# Mutating a helical minibinder against NADH-quinone oxidoreductase subunit 2

The target is NADH-quinone oxidoreductase subunit 2 from Lachnospiraceae, or possibly a single domain of it.

Target sequence: MKEEIREIIDYYSKQRNPQEQENIVAMLREIQEAEGCITMKVQEEAAEALGVKPSVLSCIIKRYPSLKEVDYAHEMVLCTGKSCQCKNSMEILDMVRKEFGISKDGISADGSFHLTTRNCLKQCRTSPNMLLDGELYANLTKEKVISLLEKRR

The starting binder has 83 residues: SKRKRLIMRYVFNPLRKFVVGFIKNRSDLNIEKLLKEVEPKALDLMDKIMLKDFGKEMSPKDKKSFLKRLEKLVKDEVKDRNQ

Predicted starting complex, target first:
């Protein structure tokens, strides 16, 4: 989980009335500003920190049209840049799409992952690379990627 | 930076309750009109908080970021008003 998201959760958990709806909404807005959406993993950690059931956060998000909930636990960014000379990244991309049933929206069939691609992660020397929940994994093979993803299903 | 994010959060959060109340009591929810009324007051309060609690003025870059966040808040609160 990103350091900025941890900072946000910590700040709002220390407010005078952390479980109050206005405090929860303020926290969720800031999380969404930072990540673009509110993932299930972030909701679980925020709920624990605030001392509320995860269903409280889900209920609030559903009532607030400006808040976007996503139904996946992990974010995966695979480097596929031609300028980075990532020869095997396309084979890995095709394998992940097939083996995990990646939809048009980039979400795996079991809902565990959201897959996106980028042209460059600025680590071309260790290609192929990916970010998995913001952590860099380098020198990837199909087998290494399968292992990393299976550990998080 | 982490310190800049904490300062921005510290300055912005006292204003959230004001903005929510301002929008809740309005019959006309034109975004441009709301921002023209809210932005000068929000900037004045932000400047006062910065001088009082940090002894300095917010940089032009940070003021631009503050105004962008304020605009987003106003749009979101209008969208969510019936909650």
């Amino acid at each position: 989980m990103k350091e900025e998201i941890r900072e946000i959760i910590d700040y709002y958990s220390k407010q005078r009335n952390p479980q109050e709806q206005e405090n929860i909404v303020a926290m969720l807005r800031e999380i969404q500003e930072a990540e673009g959406c509110i993932t299930m993993k972030v909701q679980e950690e925020a709920a624990e920190a605030l001392g509320v059931k995860p269903s409280v956060l889900s209920c609030i998000i559903k009532r607030y049209p400006s808040l976007k909930e996503v139904d996946y636990a992990h974010e995966m960014v695979l480097c596929t840049g031609k300028s980075c000379q990532c020869k095997n990244s396309m084979e890995i991309l095709d394998m992940v799409r097939k083996e995990f049933g990646i939809s048009k929206d980039g979400i795996s069939a079991d809902g565990s992952f959201h897959l996106t691609t980028r042209n460059c992660l600025k680590q071309c020397r260790t290609s192929p690379n990916m970010l998995l929940d913001g952590e860099l994994y380098a020198n990837l093979t199909k087998e290494k990627v399968i292992s990393l993803l299976e550990k998080r299903r | 930076s982490k310190r800049k994010r904490l300062i921005m959060r510290y300055v912005f959060n006292p204003l959230r309750k004001f903005v929510v109340g301002f929008i809740k009591n309005r019959s006309d929810l034109n975004i441009e009109k709301l921002l023209k009324e809210v932005e000068p007051k929000a900037l004045d309060l932000m400047d006062k908080i910065m001088l009082k609690d940090f002894g300095k003025e917010m940089s032009p870059k940070d003021k631009k970021s503050f105004l962008k966040r304020l605009e987003k808040l106003v749009k979101d609160e209008v969208k969510d008003r019936n909650q």

The site is mostly helical. Target residues I8, Y11, Y12, V25 and A26 offer nonpolar surface among several glutamates and the basic R29, while Y64, P65 and S66 lie in an adjoining loop. The binder sets helix 1 against the helical part and helix 3 against R29 and the loop.

All structures here are computed, and each effect on binding is inferred from how the modelled interface rates, not from measurement.

## R9W and L73D

In the starting binder, our first working design, R9 on helix 1 lies against target Y11 and forms a salt bridge with E30. L73 on helix 3 only grazes target R29. With tryptophan and aspartate in their places, the variant is predicted to bind far worse. It has no reliable pose, so lost charge pairing, added bulk and the new acid all remain possible causes.

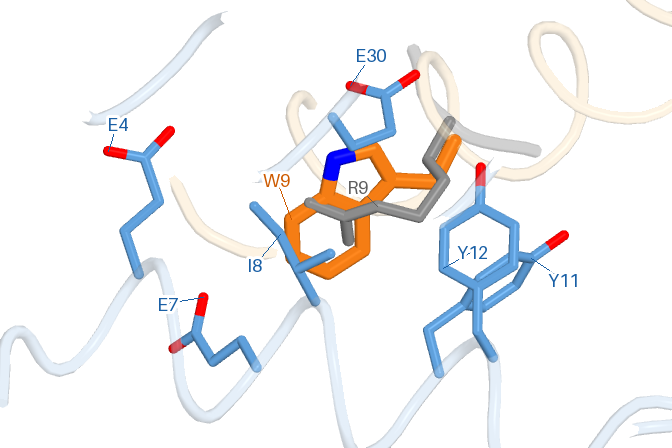
R9W near target E7, Y11, Y12 and E30, with the old side chain gray, the new one orange and target residues blue. The close-ups each come from a single predicted structure, whose polar contacts are dashed; the text counts only contacts that most of the models share.

## D80T

Binder D80, on helix 3, pairs with target R29, rests against Y64 and hydrogen bonds to both the side chain and backbone of S66. Predicted affinity decreases sharply with threonine, and the binder cannot be placed with confidence. The carboxylate probably ties R29 and the loop together in a way a neutral, branched side chain cannot.

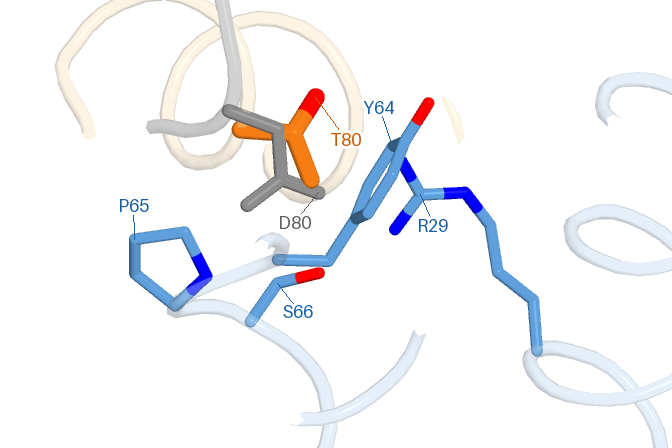
D80T laid onto the earlier design's pose, beside target R29, Y64, P65 and S66.

## K79S

The neighbouring binder residue, K79, leans on target P65 and S66. Shortening it to serine is predicted to impair binding. S79 just brushes P65, suggesting that the lysine's long stem supplies useful packing.

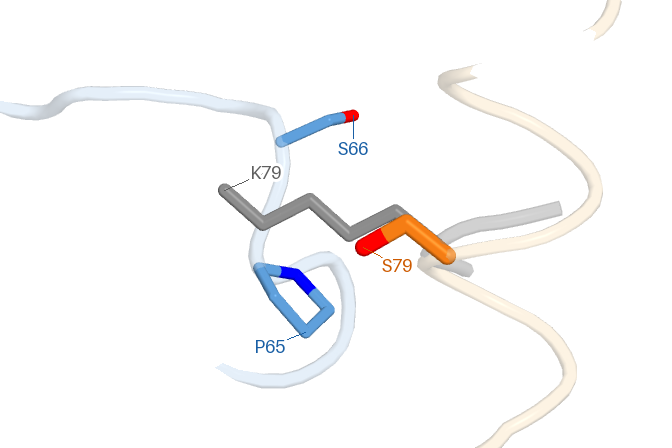
K79S beside target P65 and S66.

## R9V

This variant puts valine in place of the binder arginine that spans target Y11 and E30. The predicted effect is negative. V9 meets target Y11 and Y12, binder Y10 joins it on Y11, and binder R5 switches its salt bridge from target E7 to E4. The extra nonpolar contact apparently does not repay the lost bridge to E30.

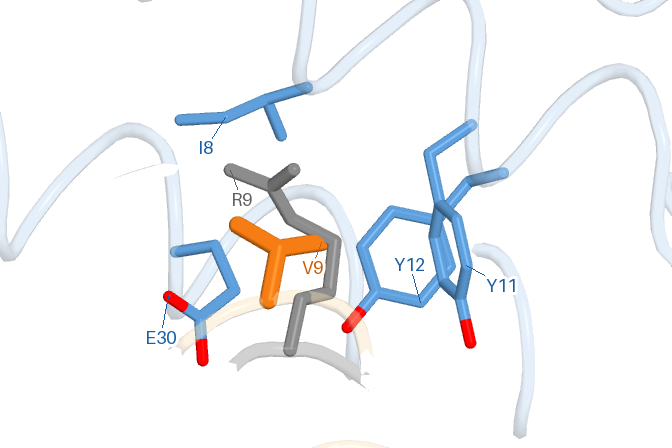
R9V among target I8, Y11, Y12 and E30.

## R16Y and L73M

Binder R16, on helix 1, sits over target A26, close to the like charge of R29, which binder L73 lightly touches. Changing them to tyrosine and methionine gives a variant predicted to bind worse. Y16 spreads across target E22, V25, A26 and R29, while M73 stays marginal. Among other shifts, binder K2 leaves target E7 and binder D76 loses its bridge to R29. The large ring may nudge the binder out of position, though the two mutations cannot be separated.

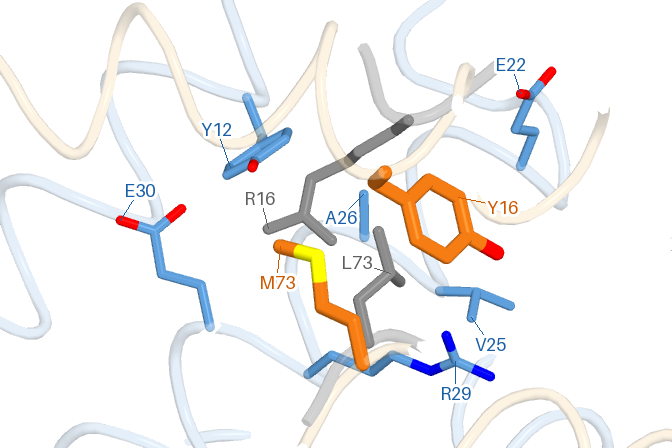
R16Y and L73M with target E22, V25, A26 and R29.

## S65K

Binder S65, on helix 3, makes no lasting contact with the target. Lysine leaves predicted affinity essentially unchanged, presumably because it does not engage the target either.

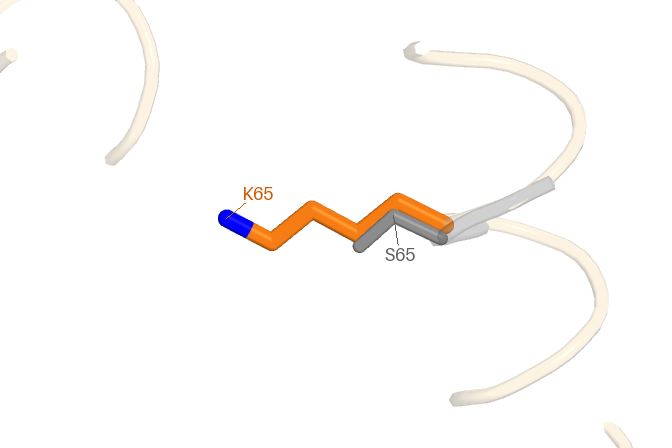
S65K, with no target residue near enough to draw.

## A42S and S65K

Here S65K is paired with a serine at binder A42 on helix 2, another position off the interface. The predicted effect is neutral. Neither new side chain holds a target contact, and although binder K17 now touches target E22, the working design stays as it is.

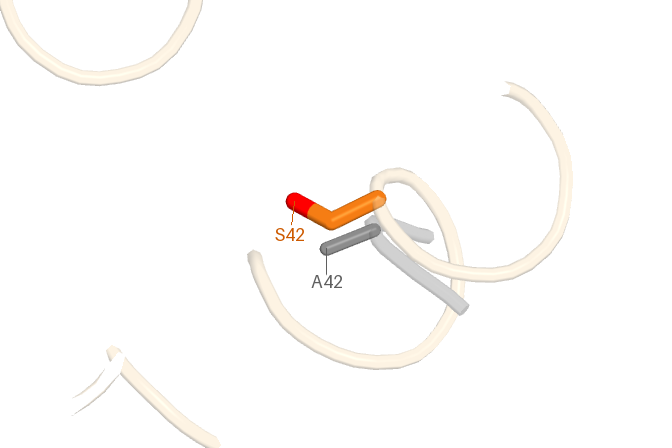
A42S, with no target residue within drawing range.

## R16Q and N25Q

Glutamine replaces both binder R16, by target A26 and R29, and N25, a binder loop residue with no regular partner. The variant is predicted to bind about as well as the working design. Q16 hydrogen bonds to target Y12 and Q25 remains unengaged, while target R29 gains packing from binder L73 and loses its bridge to D76. Relief of charge repulsion may be offset by the contacts given up, including A26.

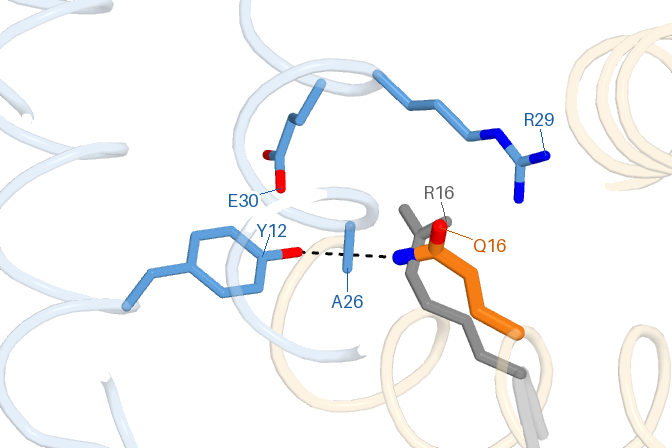
R16Q near target Y12, A26, R29 and E30.

## R9S

Binder R9, the partner of target Y11 and E30, is cut back to serine. This is predicted to impair binding severely, and no dependable pose emerges. Serine likely offers neither arginine's salt bridge nor the nonpolar packing that valine retains.

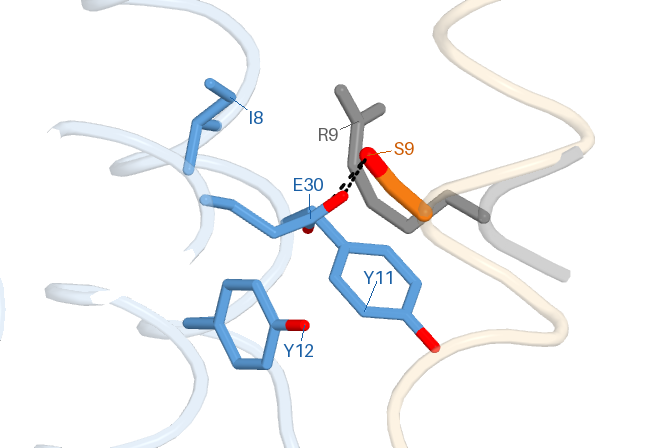
R9S with target I8, Y11, Y12 and E30.

## R9M and R69Y

Two binder arginines change together: R9, which pairs with target E30, and R69 on helix 3, which pairs with E33. The predicted effect is strongly negative. The pose is too uncertain to read, and removing two positive charges opposite an acidic surface is a plausible cause, but their shares are unknown.

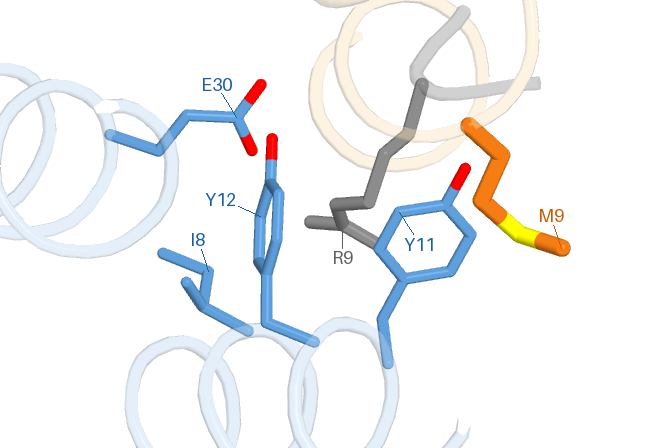
R9M beside target I8, Y11, Y12 and E30.

## R9N and E77L

This variant alters binder R9, on target Y11 and E30, along with E77 on helix 3, a salt-bridge partner of target R29. Predicted affinity decreases greatly. N9 only skims target E4 and E30, and L77 hardly reaches R29. Binder D76 also lets go of R29, and R16 moves from target A26 to E33. Losing a charge pair on each helix seems to let the interface slip.

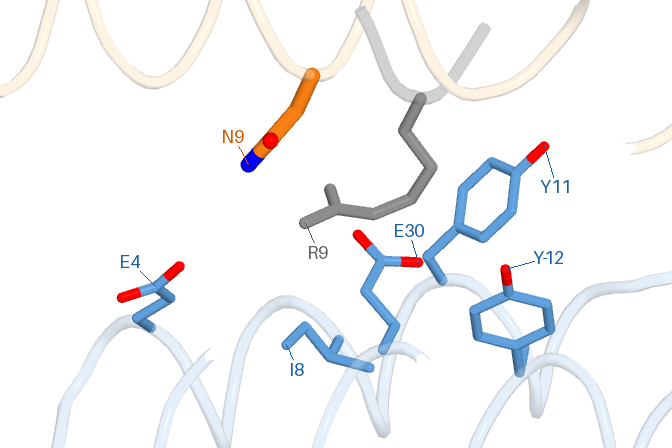
R9N near target E4, Y11, Y12 and E30.

## R9F

Phenylalanine now takes the place of binder R9 against target Y11 and E30. The variant is predicted to bind worse. The ring nestles among target I8, Y11, Y12 and E30, and binder R5 and Y10 shift as they do with valine. Nonpolar side chains appear able to do the packing part of arginine's job while missing its charge pairing.

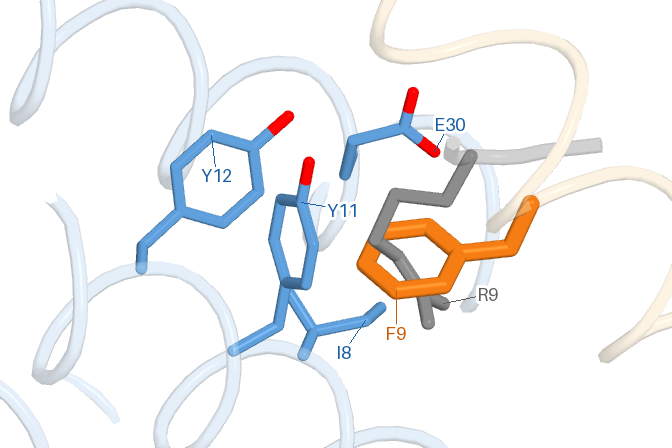
R9F among target I8, Y11, Y12 and E30.

## K79E

This mutation reverses the charge of binder K79, which lies along target P65 and S66. Predicted binding hardly changes. E79 keeps both contacts, so, taken with the serine result, reach seems to matter more here than charge. The working design retains lysine.

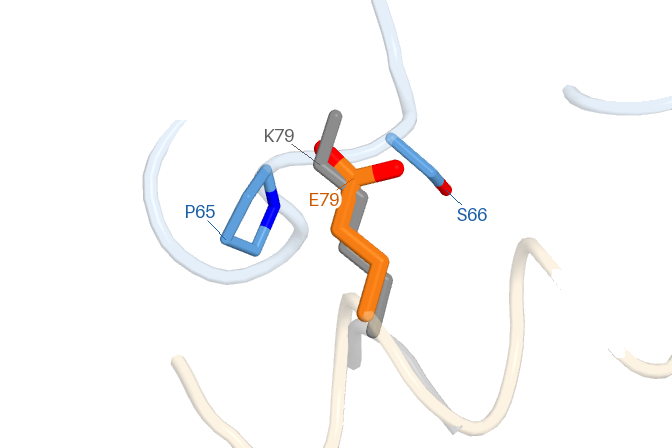
K79E beside target P65 and S66.

## R16H

Histidine replaces binder R16, over target A26 and near the positive R29. The mutation is predicted to improve binding. H16 keeps the A26 contact and hydrogen bonds to R29. Binder R9 adds a salt bridge to target E7 and binder F12 settles against E30, although D76 loses its bridge to R29. A compact, mostly neutral ring probably turns a repulsive neighbour into a partner without giving up packing. R16H enters the working design.

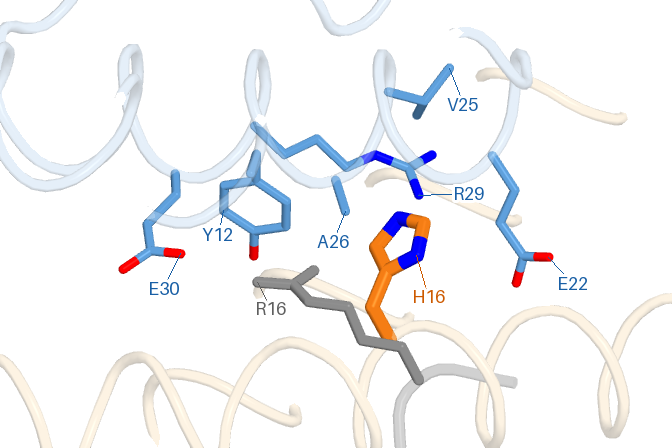
R16H with target E22, V25, A26 and R29.

## F12Y and N13H

On helix 1 of the updated working design, F12 rests on target E30, while N13 touches target Y11 and Y12 and hydrogen bonds to Q15. With tyrosine and histidine at these positions, predicted affinity increases. Binder Y12 stays on E30, and H13 lies against target Y11, Y12 and Q15 while hydrogen bonding to E22. Binder H16 also gains a hydrogen bond to E22, and R9 picks up target Y12 but drops its bridge to E7. The two histidines converging on E22 may explain the gain, though neither mutation is tested alone. Both are carried forward.

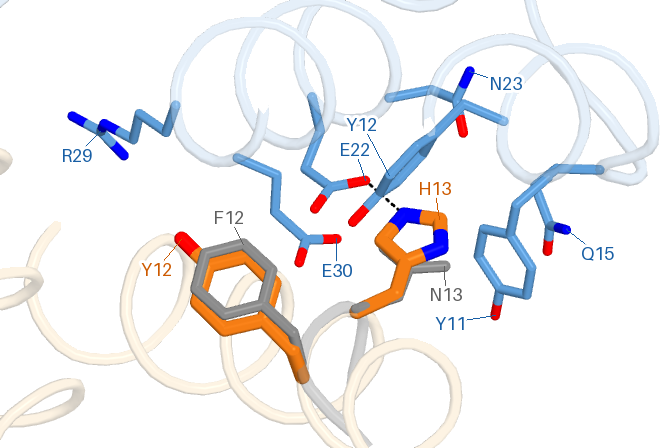
N13H and F12Y near target Y11, Y12, Q15, E22 and E30.

## H16N

Binder H16 now hydrogen bonds to both target E22 and R29 and covers V25 and A26. Asparagine here is predicted to impair binding severely. N16 retains A26 and R29 but loses E22 and V25. Binder H13 also loses its bond to E22, and L73 comes away from R29. The shorter amide apparently cannot span the site as the ring does.

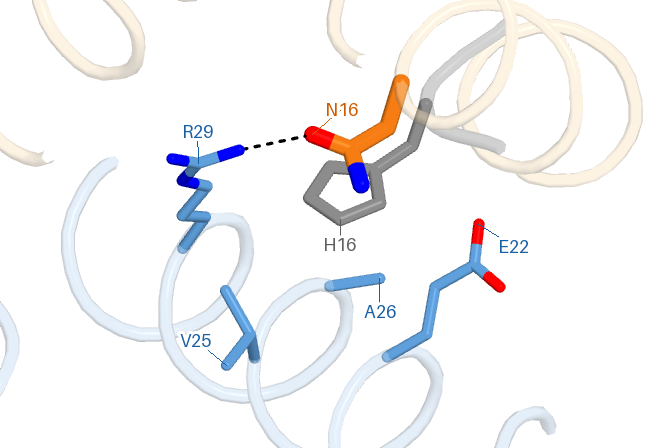
H16N with target E22, V25, A26 and R29.

## The final design and what the target wants

The best design carries F12Y, N13H and R16H, and is predicted to bind far better than the starting binder.

Final sequence: SKRKRLIMRYVYHPLHKFVVGFIKNRSDLNIEKLLKEVEPKALDLMDKIMLKDFGKEMSPKDKKSFLKRLEKLVKDEVKDRNQ

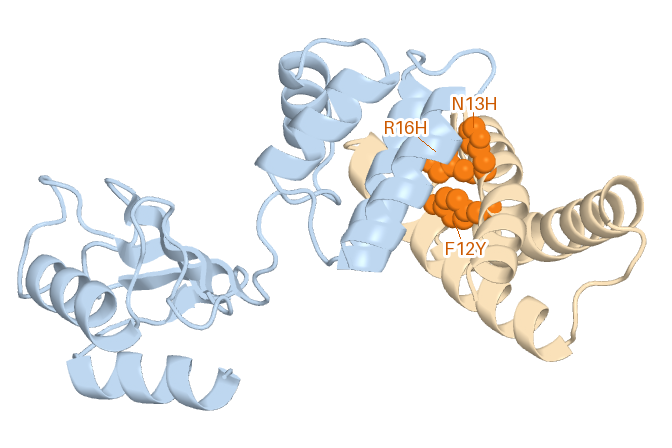
The whole final complex, with the target pale blue, the binder pale orange and side chains that differ from the start as orange spheres.

On binder helix 1, the predictions favor arginine at position 9, where it both packs against the target tyrosines and pairs with E30. At position 16 they favor histidine, which covers target A26 and links E22 to R29. Tyrosine at 12 and histidine at 13 are favored as a pair.

On helix 3, they favor aspartate at 80 to hold target R29 and S66, and a long side chain of either charge at 79 against P65. The salt bridges of binder R69 and E77 look worth keeping, although both residues are changed only alongside R9.

The changes to avoid, by these predictions, are trading the charge at binder position 9 for nonpolar contact, giving up the carboxylate at 80, and shrinking 79 to serine or 16 to asparagine. Mutations away from the interface, as at 42 and 65, offer little.